# Building an antibody against a DUF995 protein, one design at a time

Let us begin with a histidine. It sits in a loop of the target, beside a tryptophan, and its ring is a versatile partner: it can stack, it can hydrogen-bond, and it can carry a positive charge. An antibody has several ways to answer it.

The target is a DUF995 domain-containing protein from Ralstonia, and the binder is an antibody Fv, a heavy and a light variable domain. Everything here, structures and outcomes alike, was computed by a prediction model; no assay has measured any of it.

Target sequence: MGVALLCVSTVAFAQSEFKHLSAAEIKKAIVGKKLTDGAHWSDKFMPDGTLESIMHGQVQNGRWSVRGGQLCMAYPERKKTAEECYEVWRRGQVLEYRRDGVGIAQGDLVNK

Starting antibody, heavy then light chain: VH: EVQLVESGGGLVQPGGSLRLSCAASGYNIRYRDTHWVRQAPGKGLEWIGGIDPGRGFKIFSPKFKGRFTISADTSKNTAYLQMNSLRAEDTAVYYCARFPSLIQSSYWGQGTLVTVSS VL: DIQMTQSPSSLSASVGDRVTITCRASSSLSGNLVHWYQQKPGKAPKLLIYSTSNLQSGVPSRFSGSRSGTDFTLTISSLQPEDFATYYCQQWGPSETFGQGTKVEIK

Co-folded model of the target and the binder:
Amino acid sequence: MGVALLCVSTVAFAQSEFKHLSAAEIKKAIVGKKLTDGAHWSDKFMPDGTLESIMHGQVQNGRWSVRGGQLCMAYPERKKTAEECYEVWRRGQVLEYRRDGVGIAQGDLVNK
Amino acid sequence: EVQLVESGGGLVQPGGSLRLSCAASGYNIRYRDTHWVRQAPGKGLEWIGGIDPGRGFKIFSPKFKGRFTISADTSKNTAYLQMNSLRAEDTAVYYCARFPSLIQSSYWGQGTLVTVSS
Amino acid sequence: DIQMTQSPSSLSASVGDRVTITCRASSSLSGNLVHWYQQKPGKAPKLLIYSTSNLQSGVPSRFSGSRSGTDFTLTISSLQPEDFATYYCQQWGPSETFGQGTKVEIK
């Protein structure tokens, strides 16, 4: 009697871990929305590439784009700050910015 | 493996200046806020301010804005607290720290003592 | 700037007692989060509870945190000898302010 090879697909479980987003998935997730930790910071992503960030109650106006599968943000008003790019990872309505595999910031997506 | 080490404390006269250093190891300070907290002898914890070198952002408690400045040198993985116009009430142990969030643990240095006395 | 008013400033308790420490935020205008720390003399603060109610790894389950409106509470369900220390809340919000501290002493 031959043992049937049961390829047990371990698919079944609801994903509780972060998923690395593609460029298209990043755009779909953030355009027209705000990402915020609810207390400390927020990033609002307008469809025209405008970025409004609030950090400790201080408004920072900037630009966002998606390049090389990463979310890139720049704030022209801050003279010595270069553009910073992040991988975006997602778990439900939670996004996490990562750089070189290290989590930098985490927030909830909200509608405006 | 994450470690924060303060240095630069010591005795200084009123009206003087002192720069404290916070050397980080086990991570890149560009990826995290670094904060300064002090504690006067027998007193509570007092937040001074912080810096996010990656996003180029600084924040201060209103009490300390103007006399103290915070900076970072990412090439040395070090944050700094510059203290000017020091007074006797600035005598304290000074800590540097990373504060916790949903994505990061809390880490504190051992502290460095600053004594302001004539 | 949001103030964190911590109470009581000190308390005396016996081993086995339930201890409750409260921090009140001066404003309810933001979704403020609160961290709780324990500090023993000559040591840096040690994190107990982060983001209001999350137990830090390695911290005993007798510690818990909760919120009602602008009141944040640290509870020690059954005080142990090693819990005699000073406790601080810290706002995680527009500022990073600390409460004034609560010294928990043996009765």

Numbering runs sequentially along each chain as shown. Binder residues carry the prefix H: or L:, and target residues are called the target's.

That opening histidine is the target's H40. In the starting model, L:W92 packed against it. Nearby, L:E96 and H:I59 met the target's H56. On the heavy chain, H:R30 formed a salt bridge with the target's E84, H:R55 formed another with D43, and H:Y31 and H:I103 covered the strand around V102 to Q106. This was the first working design, and each new design was compared with the working design of its moment.

## 1. H:Y31R with L:P94E

The first design made two changes. In CDR-H1, H:Y31 had packed on the target's R99, V102 and I104 and hydrogen-bonded to D100; it became arginine. In CDR-L3, L:P94, which only grazed A39 and H56, became glutamate.

The pair was predicted to destabilize the complex strongly, and the working design stayed as it was. The model could not settle on a placement for the variant, so there were no new contacts to read. One plausible reason is charge: H:R31 would bring a positive group towards the target's R99, which is positive too. The proline change came along with it, so the blame cannot be divided.

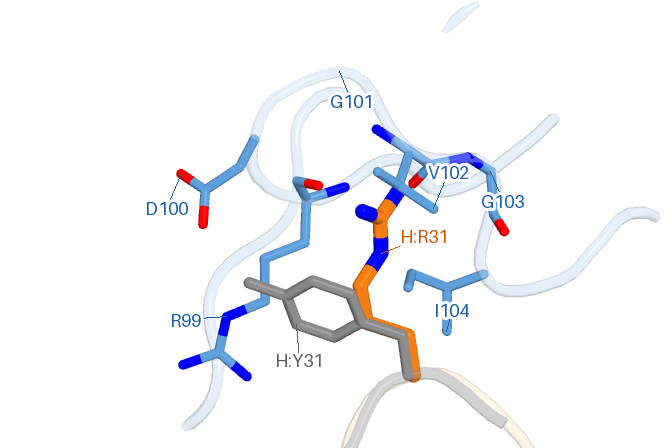
Close-up of H:Y31R, laid onto the earlier design's pose, with the old side chain gray, the new one orange and the target's R99, D100, G101, V102, G103 and I104 blue. Throughout, dashed lines are the polar contacts of just the one model drawn; the text counts only contacts that most of the models share.

## 2. H:R32F

Next door in CDR-H1, H:R32 reached the target with a hydrogen bond to the backbone of G103. This design changed it, alone, to phenylalanine.

In silico it outperformed its parent, and it became the working design. The new ring packed on the target's V102 and I104. Around it, H:R55 now packed on Y75, H:L102 on Q106 and H:I103 on G103. The likely reason is a match of polarity: a greasy aromatic ring suits a valine and an isoleucine better than a charged side chain does.

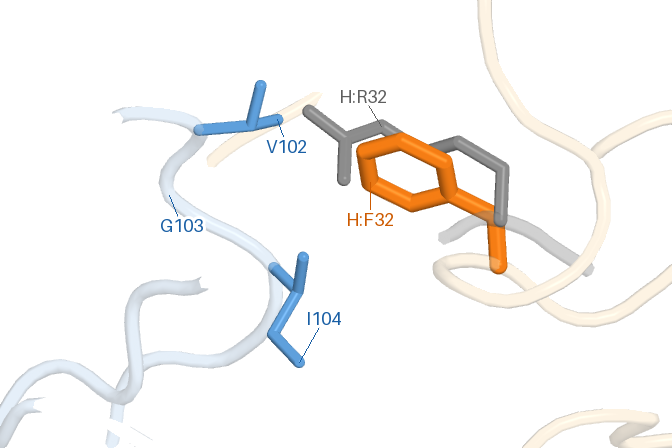
Close-up of H:R32F beside the target's V102, G103 and I104.

## 3. L:L33G with L:G93V

Attention moved to the light chain. L:L33, in CDR-L1, had no steady contact with the target and became glycine. L:G93, in CDR-L3, lightly touched A39, H40 and H56 and became valine.

The modelled interaction got much weaker, and the design was dropped. L:G33 still touched nothing steadily, and L:V93 only brushed the target's A39. L:W92 even gained a hydrogen bond to the backbone of A39. The contacts, then, do not account for so large a loss. Glycine may have left the CDR-L1 loop too flexible, but that is a guess about one half of a pair.

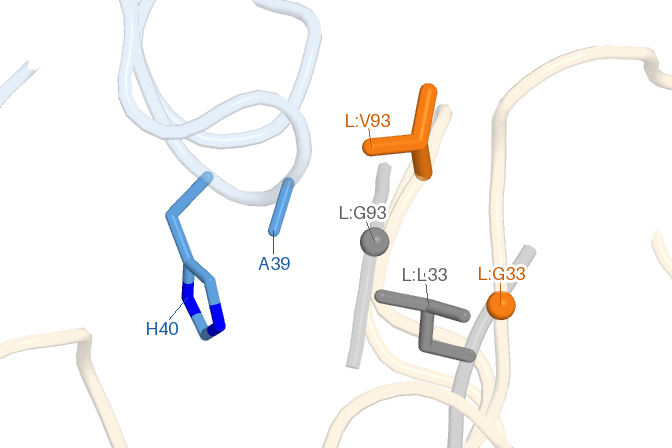
Close-up of L:G93V and L:L33G near the target's A39 and H40.

## 4. L:T52A with L:W92D

Here L:T52, a CDR-L2 residue without steady target contact, became alanine. L:W92, which packed on the target's A39 and H40 and hydrogen-bonded to H40, became aspartate.

This pair underperformed the working design in silico, a plain loss rather than a collapse, and was not kept. L:D92 held on to H40 through its side chain and its backbone, but the packing on A39 was gone. L:G93 gained a backbone hydrogen bond to H56, while on the heavy chain H:R55 lost its bond to S53, H:L102 its packing on Q106 and H:I103 its packing on G103. Size may be part of it, since aspartate covers far less surface than tryptophan.

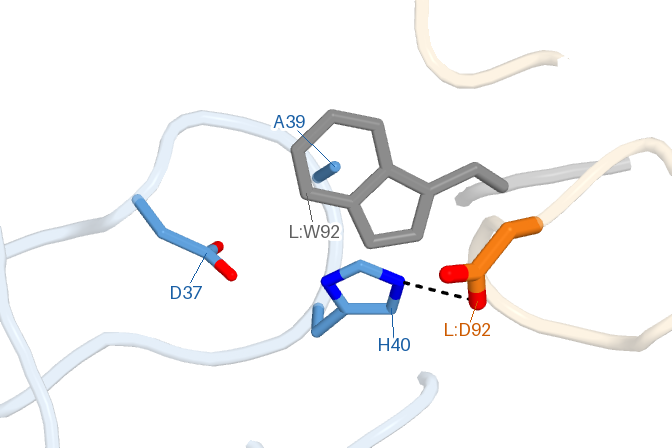
Close-up of L:W92D with the target's D37, A39 and H40.

## 5. L:S95Y

A single change followed, near the tip of CDR-L3. L:S95 made only slight contact with the target's H56, and it was replaced by tyrosine.

The change was predicted to destabilize the complex, so the working design stood. The larger ring found no steady partner on the target, and even the light touch on H56 disappeared. Perhaps there was simply no good room here for a bulky side chain.

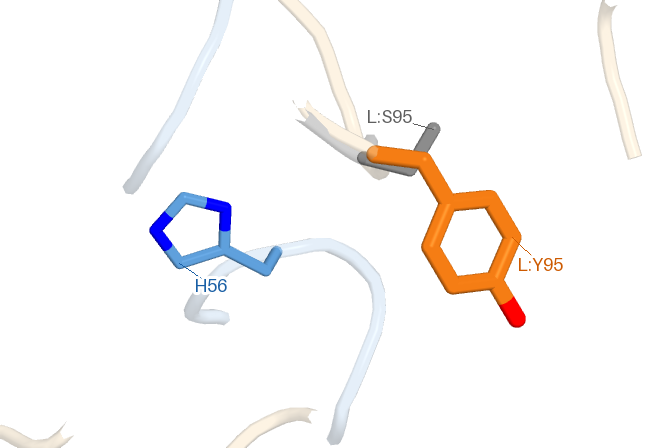
Close-up of L:S95Y by the target's H56.

## 6. L:W92D with L:G93V

Two neighbours in CDR-L3 now changed together. L:W92, with its packing on A39 and H40 and its bond to H40, became aspartate again, and L:G93, a loose neighbour of A39, H40 and H56, became valine again.

A large predicted weakening followed, and the design was discarded. L:D92 kept its hydrogen bond to H40, and L:V93 did pack on A39. Elsewhere, H:R55 lost its bond to S53, H:L102 its packing on Q106 and L:E96 its packing on H56. The valine's small greasy contact apparently did not make up for what went missing, though the model cannot say which change did the harm.

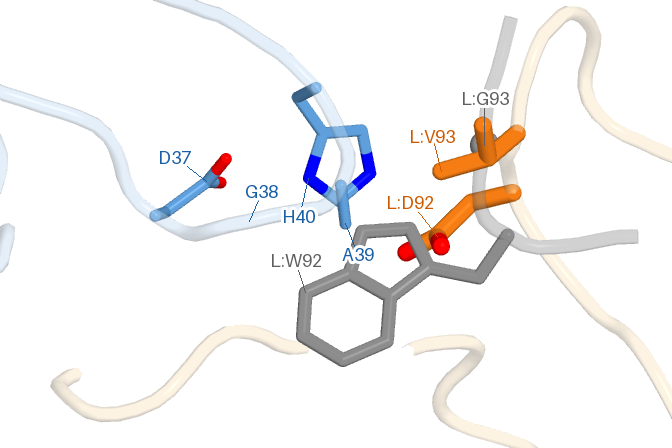
Close-up of L:W92D and L:G93V with the target's D37, G38, A39 and H40.

## 7. L:W92D with L:P94G

The same aspartate came back with a different companion. L:W92 had the contacts just described; L:P94 lightly touched A39, H40, H56 and G57, and became glycine.

The result was weaker in the model, by a plain margin, and the working design did not move. L:D92 again hydrogen-bonded to H40 through both side chain and backbone, and L:L33 now packed on H40 as well. L:G94 kept only a faint touch on H56 and G57, and L:E96 lost its packing on H56. Trading rigid proline for flexible glycine may have loosened the loop, but the two changes were not separated.

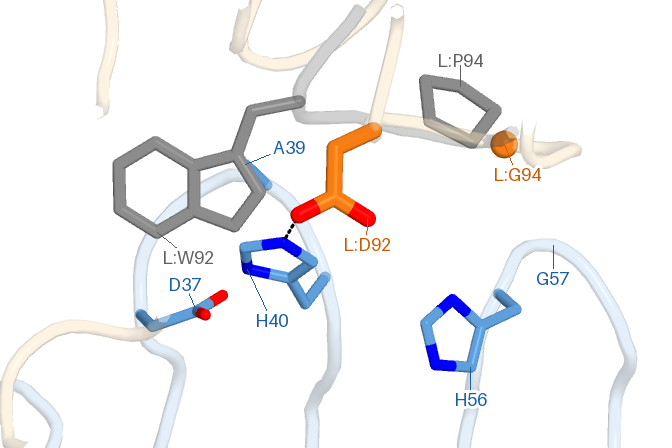
Close-up of L:W92D and L:P94G with the target's D37, A39, H40, H56 and G57.

## 8. H:D33A, H:G56W and L:W92R

Three changes arrived at once. H:D33, in CDR-H1, lightly touched the target's M55 and H56 and became alanine. H:G56, in CDR-H2, offered a backbone hydrogen bond to R78 and became tryptophan. L:W92, on A39 and H40, became arginine.

Together they were predicted to stabilize the complex, and this became the working design. H:A33 touched nothing steadily, but H:W56 packed on the target's Y75, A82, E83 and E84. L:R92 packed on H40 and hydrogen-bonded to it. L:G93 and L:P94 each gained a backbone hydrogen bond to H56, while L:E96 lost one. The broad new aromatic surface at position 56 is a reasonable explanation, but in a set of three it cannot yet claim the credit.

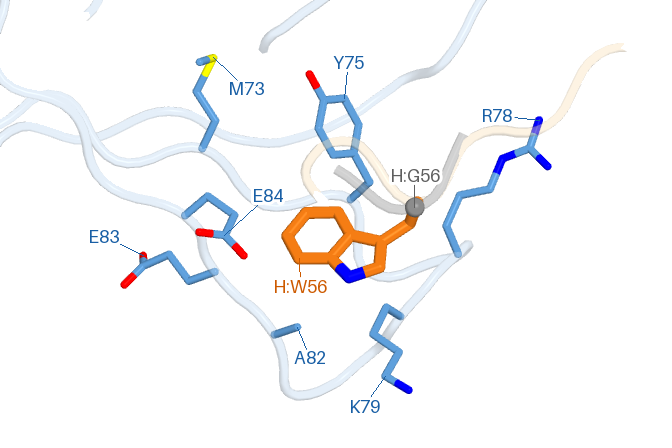
Close-up of H:G56W among the target's M73, Y75, R78, K79, A82, E83 and E84.

## 9. H:W56G with L:R92W

This design reversed two of those three changes. H:W56, packed on Y75, A82, E83 and E84, returned to glycine, and L:R92, on H40, returned to tryptophan.

In silico it fell behind, and the working design was retained. H:G56 barely met R78 and T81. L:W92 recovered its packing on both A39 and H40 and kept a hydrogen bond to H40, while H:F57 lost its packing on Q58. Losing the large side chain at 56 probably mattered, since the light-chain contacts had, if anything, grown.

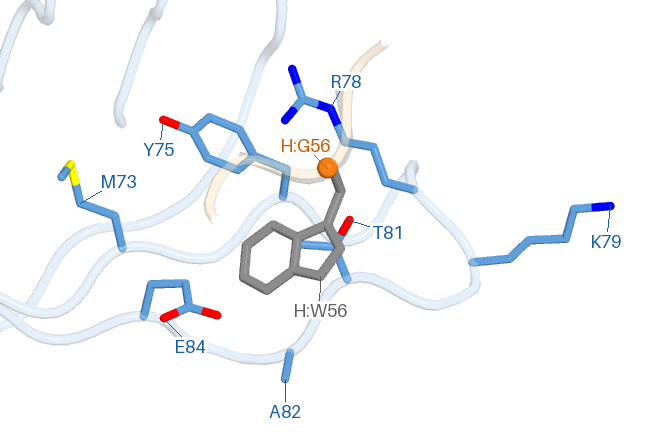
Close-up of H:W56G with the target's M73, Y75, R78, K79, T81, A82 and E84.

## 10. H:W56G, L:G93V and L:P94G

H:W56 went to glycine again, this time with two changes in CDR-L3. L:G93 and L:P94 each held a backbone hydrogen bond to the target's H56; they became valine and glycine.

The complex was predicted to be strongly destabilized, and nothing was carried forward. The model gave no trustworthy arrangement, so the new contacts are unknown. Losing the tryptophan's surface may have contributed, but three changes were in play.

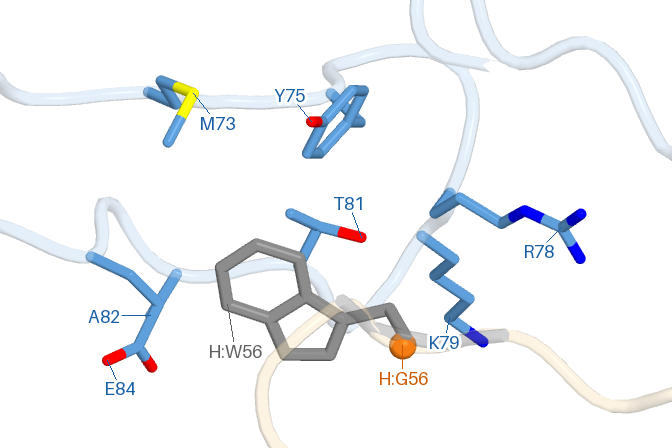
Close-up of H:W56G with the target's M73, Y75, R78, K79, T81, A82 and E84.

## 11. H:F32I, L:P94V and L:S95D

H:F32, packed on the target's V102 and I104, became isoleucine. L:P94, with its backbone bond to H56, became valine, and L:S95, a slight neighbour of H56, became aspartate.

The modelled interaction grew much weaker, and the set was rejected. L:V94 kept the backbone bond and added packing on H56, and H:R30 gained packing on E84. But H:I32 lost steady contact with the target, as did L:D95. Isoleucine is also greasy, but it has no aromatic ring, and that may be what the site missed.

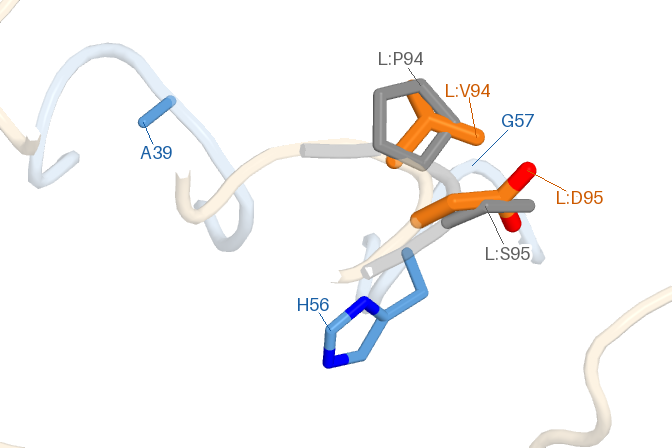
Close-up of L:P94V and L:S95D with the target's A39, H56 and G57.

## 12. L:G31T with L:R92H

In CDR-L1, L:G31 just touched the target's G38 and became threonine. L:R92, which packed on H40 and hydrogen-bonded to it, became histidine.

This pair was a plain step down in the predictions, and the working design held. L:T31 did pack on G38 and A39. L:H92, however, barely reached H40, and H:W56 lost its packing on A82. Histidine is shorter than arginine, which may explain the weaker hold on H40.

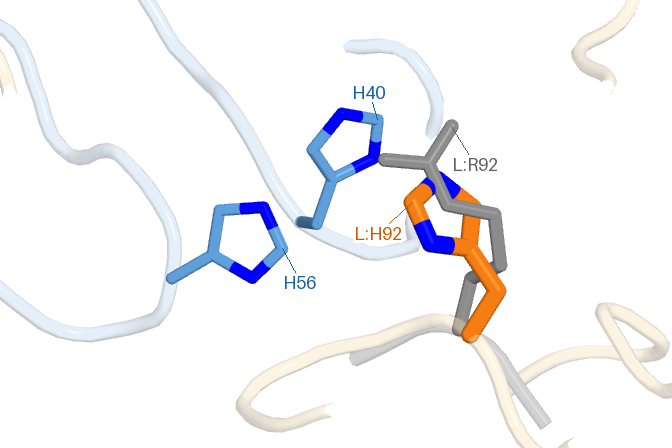
Close-up of L:R92H with the target's H40 and H56.

## 13. H:F32V, H:I59P and L:R92L

H:F32, on V102 and I104, became valine. H:I59, in CDR-H2 and packed on H56, became proline. L:R92, bound to H40, became leucine.

The three were predicted to destabilize the complex by a large margin, and none was kept. H:P59 still packed on H56, and L:L92 packed on A39 and H40. H:V32 had no steady contact, and the backbone bonds from L:G93 and L:P94 to H56 vanished. Valine is much smaller than phenylalanine, which probably explains the empty spot at 32, if not the whole loss.

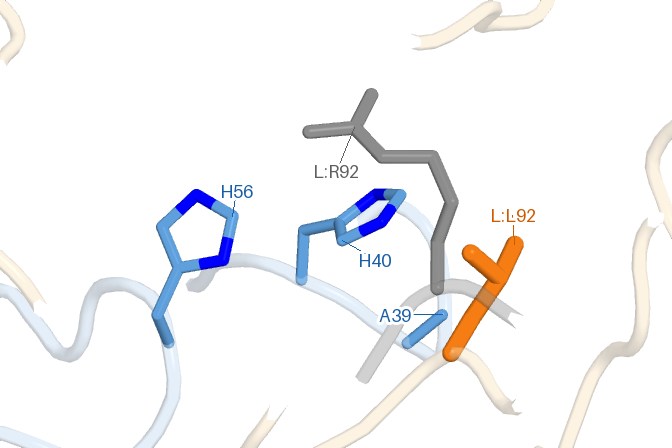
Close-up of L:R92L with the target's A39, H40 and H56.

## 14. H:A33E with L:G93V

H:A33, with no steady target contact, became glutamate. L:G93, holding H56 by its backbone, became valine.

This design outperformed its parent in silico and replaced it as the working design. H:E33 hydrogen-bonded to both of the target's histidines, H40 and H56, and L:V93 packed on A39 and H40. H:R30 added packing on E84, and H:L102 packed on D37. H:Y31 exchanged its bond to D100 for one to R99, and L:R92 gave up its bond to H40. An acidic side chain is a natural partner for two histidines, though the valine arrived with it and shares any credit.

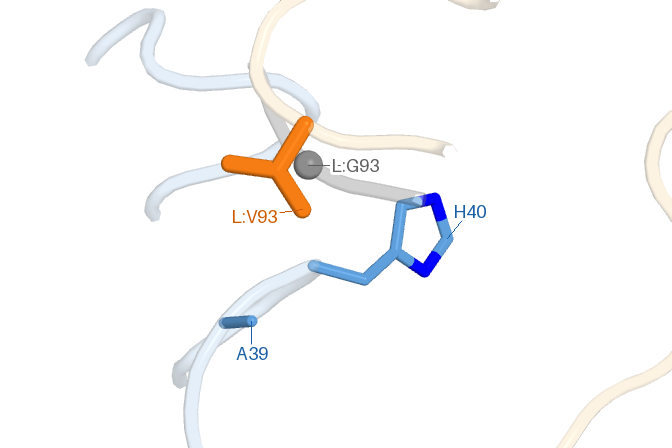
Close-up of L:G93V with the target's A39 and H40.

## 15. H:W56G, L:L33G and L:R92D

By now H:W56 packed on Y75, R78, K79, A82, E83 and E84, and L:L33 packed on A39 and H40. Both became glycine. L:R92, now only a light neighbour of H40 and H56, became aspartate.

The predicted loss was large, and the working design stayed. Neither glycine made steady contact, and L:D92 barely touched H40. H:E33 lost its bond to H40, H:F57 its packing on Q58, and L:S30 its bond to the backbone of G38. Removing two large side chains that had covered the target is the simplest explanation.

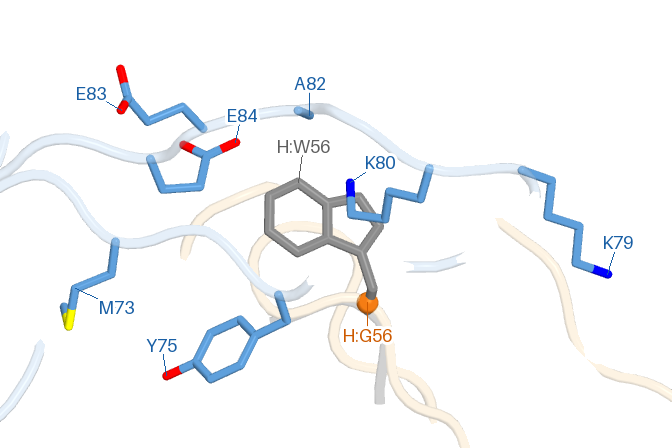
Close-up of H:W56G with the target's M73, Y75, K79, K80, A82, E83 and E84.

## 16. H:W56G

Then came the same heavy-chain change by itself: H:W56, with its six target neighbours from Y75 to E84, became glycine.

Alone, it weakened the modelled interaction by a plain margin, and it was not adopted. H:G56 only skimmed R78 and T81. With nothing else altered, the loss can be assigned to this position, most likely because glycine has no side chain to cover that surface.

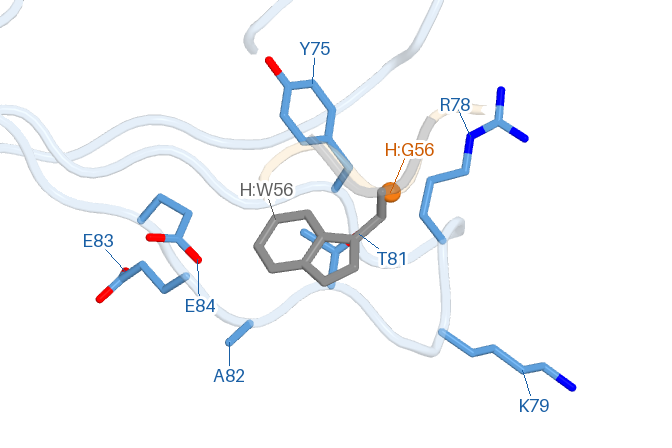
Close-up of H:W56G with the target's Y75, R78, K79, T81, A82, E83 and E84.

## 17. H:R30K, H:Y31G and H:E33D

The last design changed three CDR-H1 residues. H:R30, packed on E84 and salt-bridged to it, became lysine. H:Y31, bonded to R99 and packed on R99 and I104, became glycine. H:E33, bonded to H40 and H56, became aspartate.

It was predicted to be far less stable, and it was set aside. The model offered no dependable pose, so the new contacts cannot be described. Lysine and aspartate preserve charge, whereas glycine removes the tyrosine's side chain altogether; that may have been the costliest step, but the three were never separated.

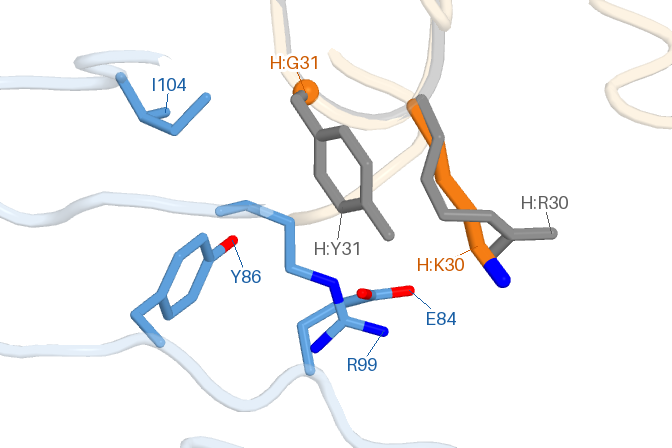
Close-up of H:Y31G and H:R30K, laid onto the earlier design's pose, with the target's E84, Y86, R99 and I104.

## The best design

The overall best was the design that brought in H:E33 and L:V93. It was predicted to be far better than the starting antibody, with a confident modelled interface. It differs from the start by H:R32F, H:D33E, H:G56W, L:W92R and L:G93V.

Final antibody, heavy then light chain: VH: EVQLVESGGGLVQPGGSLRLSCAASGYNIRYFETHWVRQAPGKGLEWIGGIDPGRWFKIFSPKFKGRFTISADTSKNTAYLQMNSLRAEDTAVYYCARFPSLIQSSYWGQGTLVTVSS VL: DIQMTQSPSSLSASVGDRVTITCRASSSLSGNLVHWYQQKPGKAPKLLIYSTSNLQSGVPSRFSGSRSGTDFTLTISSLQPEDFATYYCQQRVPSETFGQGTKVEIK

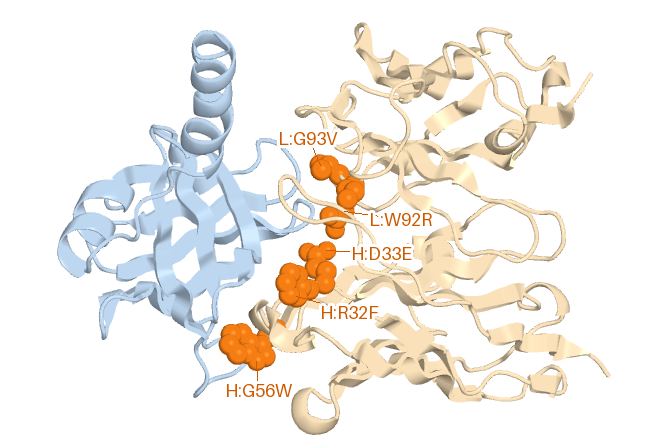
The whole final complex, with the target pale blue, the binder pale orange and the side chains that differ from the start as orange spheres.

## What this target wants from a binder

The predictions favor a heavy chain that does most of the work. The clearest lesson is at H:56, which wants a large aromatic side chain over the target's Y75 to E84 region. Glycine lost there every time, including once alone. H:32 wants phenylalanine against V102 and I104: it beat arginine in a clean comparison, while isoleucine and valine lost contact in sets that did poorly.

H:33 favors glutamate, facing H40 and H56, although its gain came together with L:V93. H:30 and H:31 are best left as arginine, for E84, and tyrosine, for R99 and I104; their replacements failed, but only in company. H:R55, never changed, kept its salt bridge to D43 in the final model.

The light chain calls for more caution. L:L33 is worth keeping as a greasy contact for A39 and H40, since both sets with glycine there did badly. Valine at L:93 is favored beside H:E33, but it appeared in three losing sets before that, so its value may depend on its surroundings. Arginine at L:92 belongs to the best design, yet touches the target only lightly there, so the case for it is thin. L:P94 is safest unchanged, and L:S95 should stay small: tyrosine lost there on its own.

What to avoid, then, is glycine where a side chain covers the target, extra positive charge beside R99, and bulk at L:95. These remain predictions, and only an experiment could show whether the antibody binds.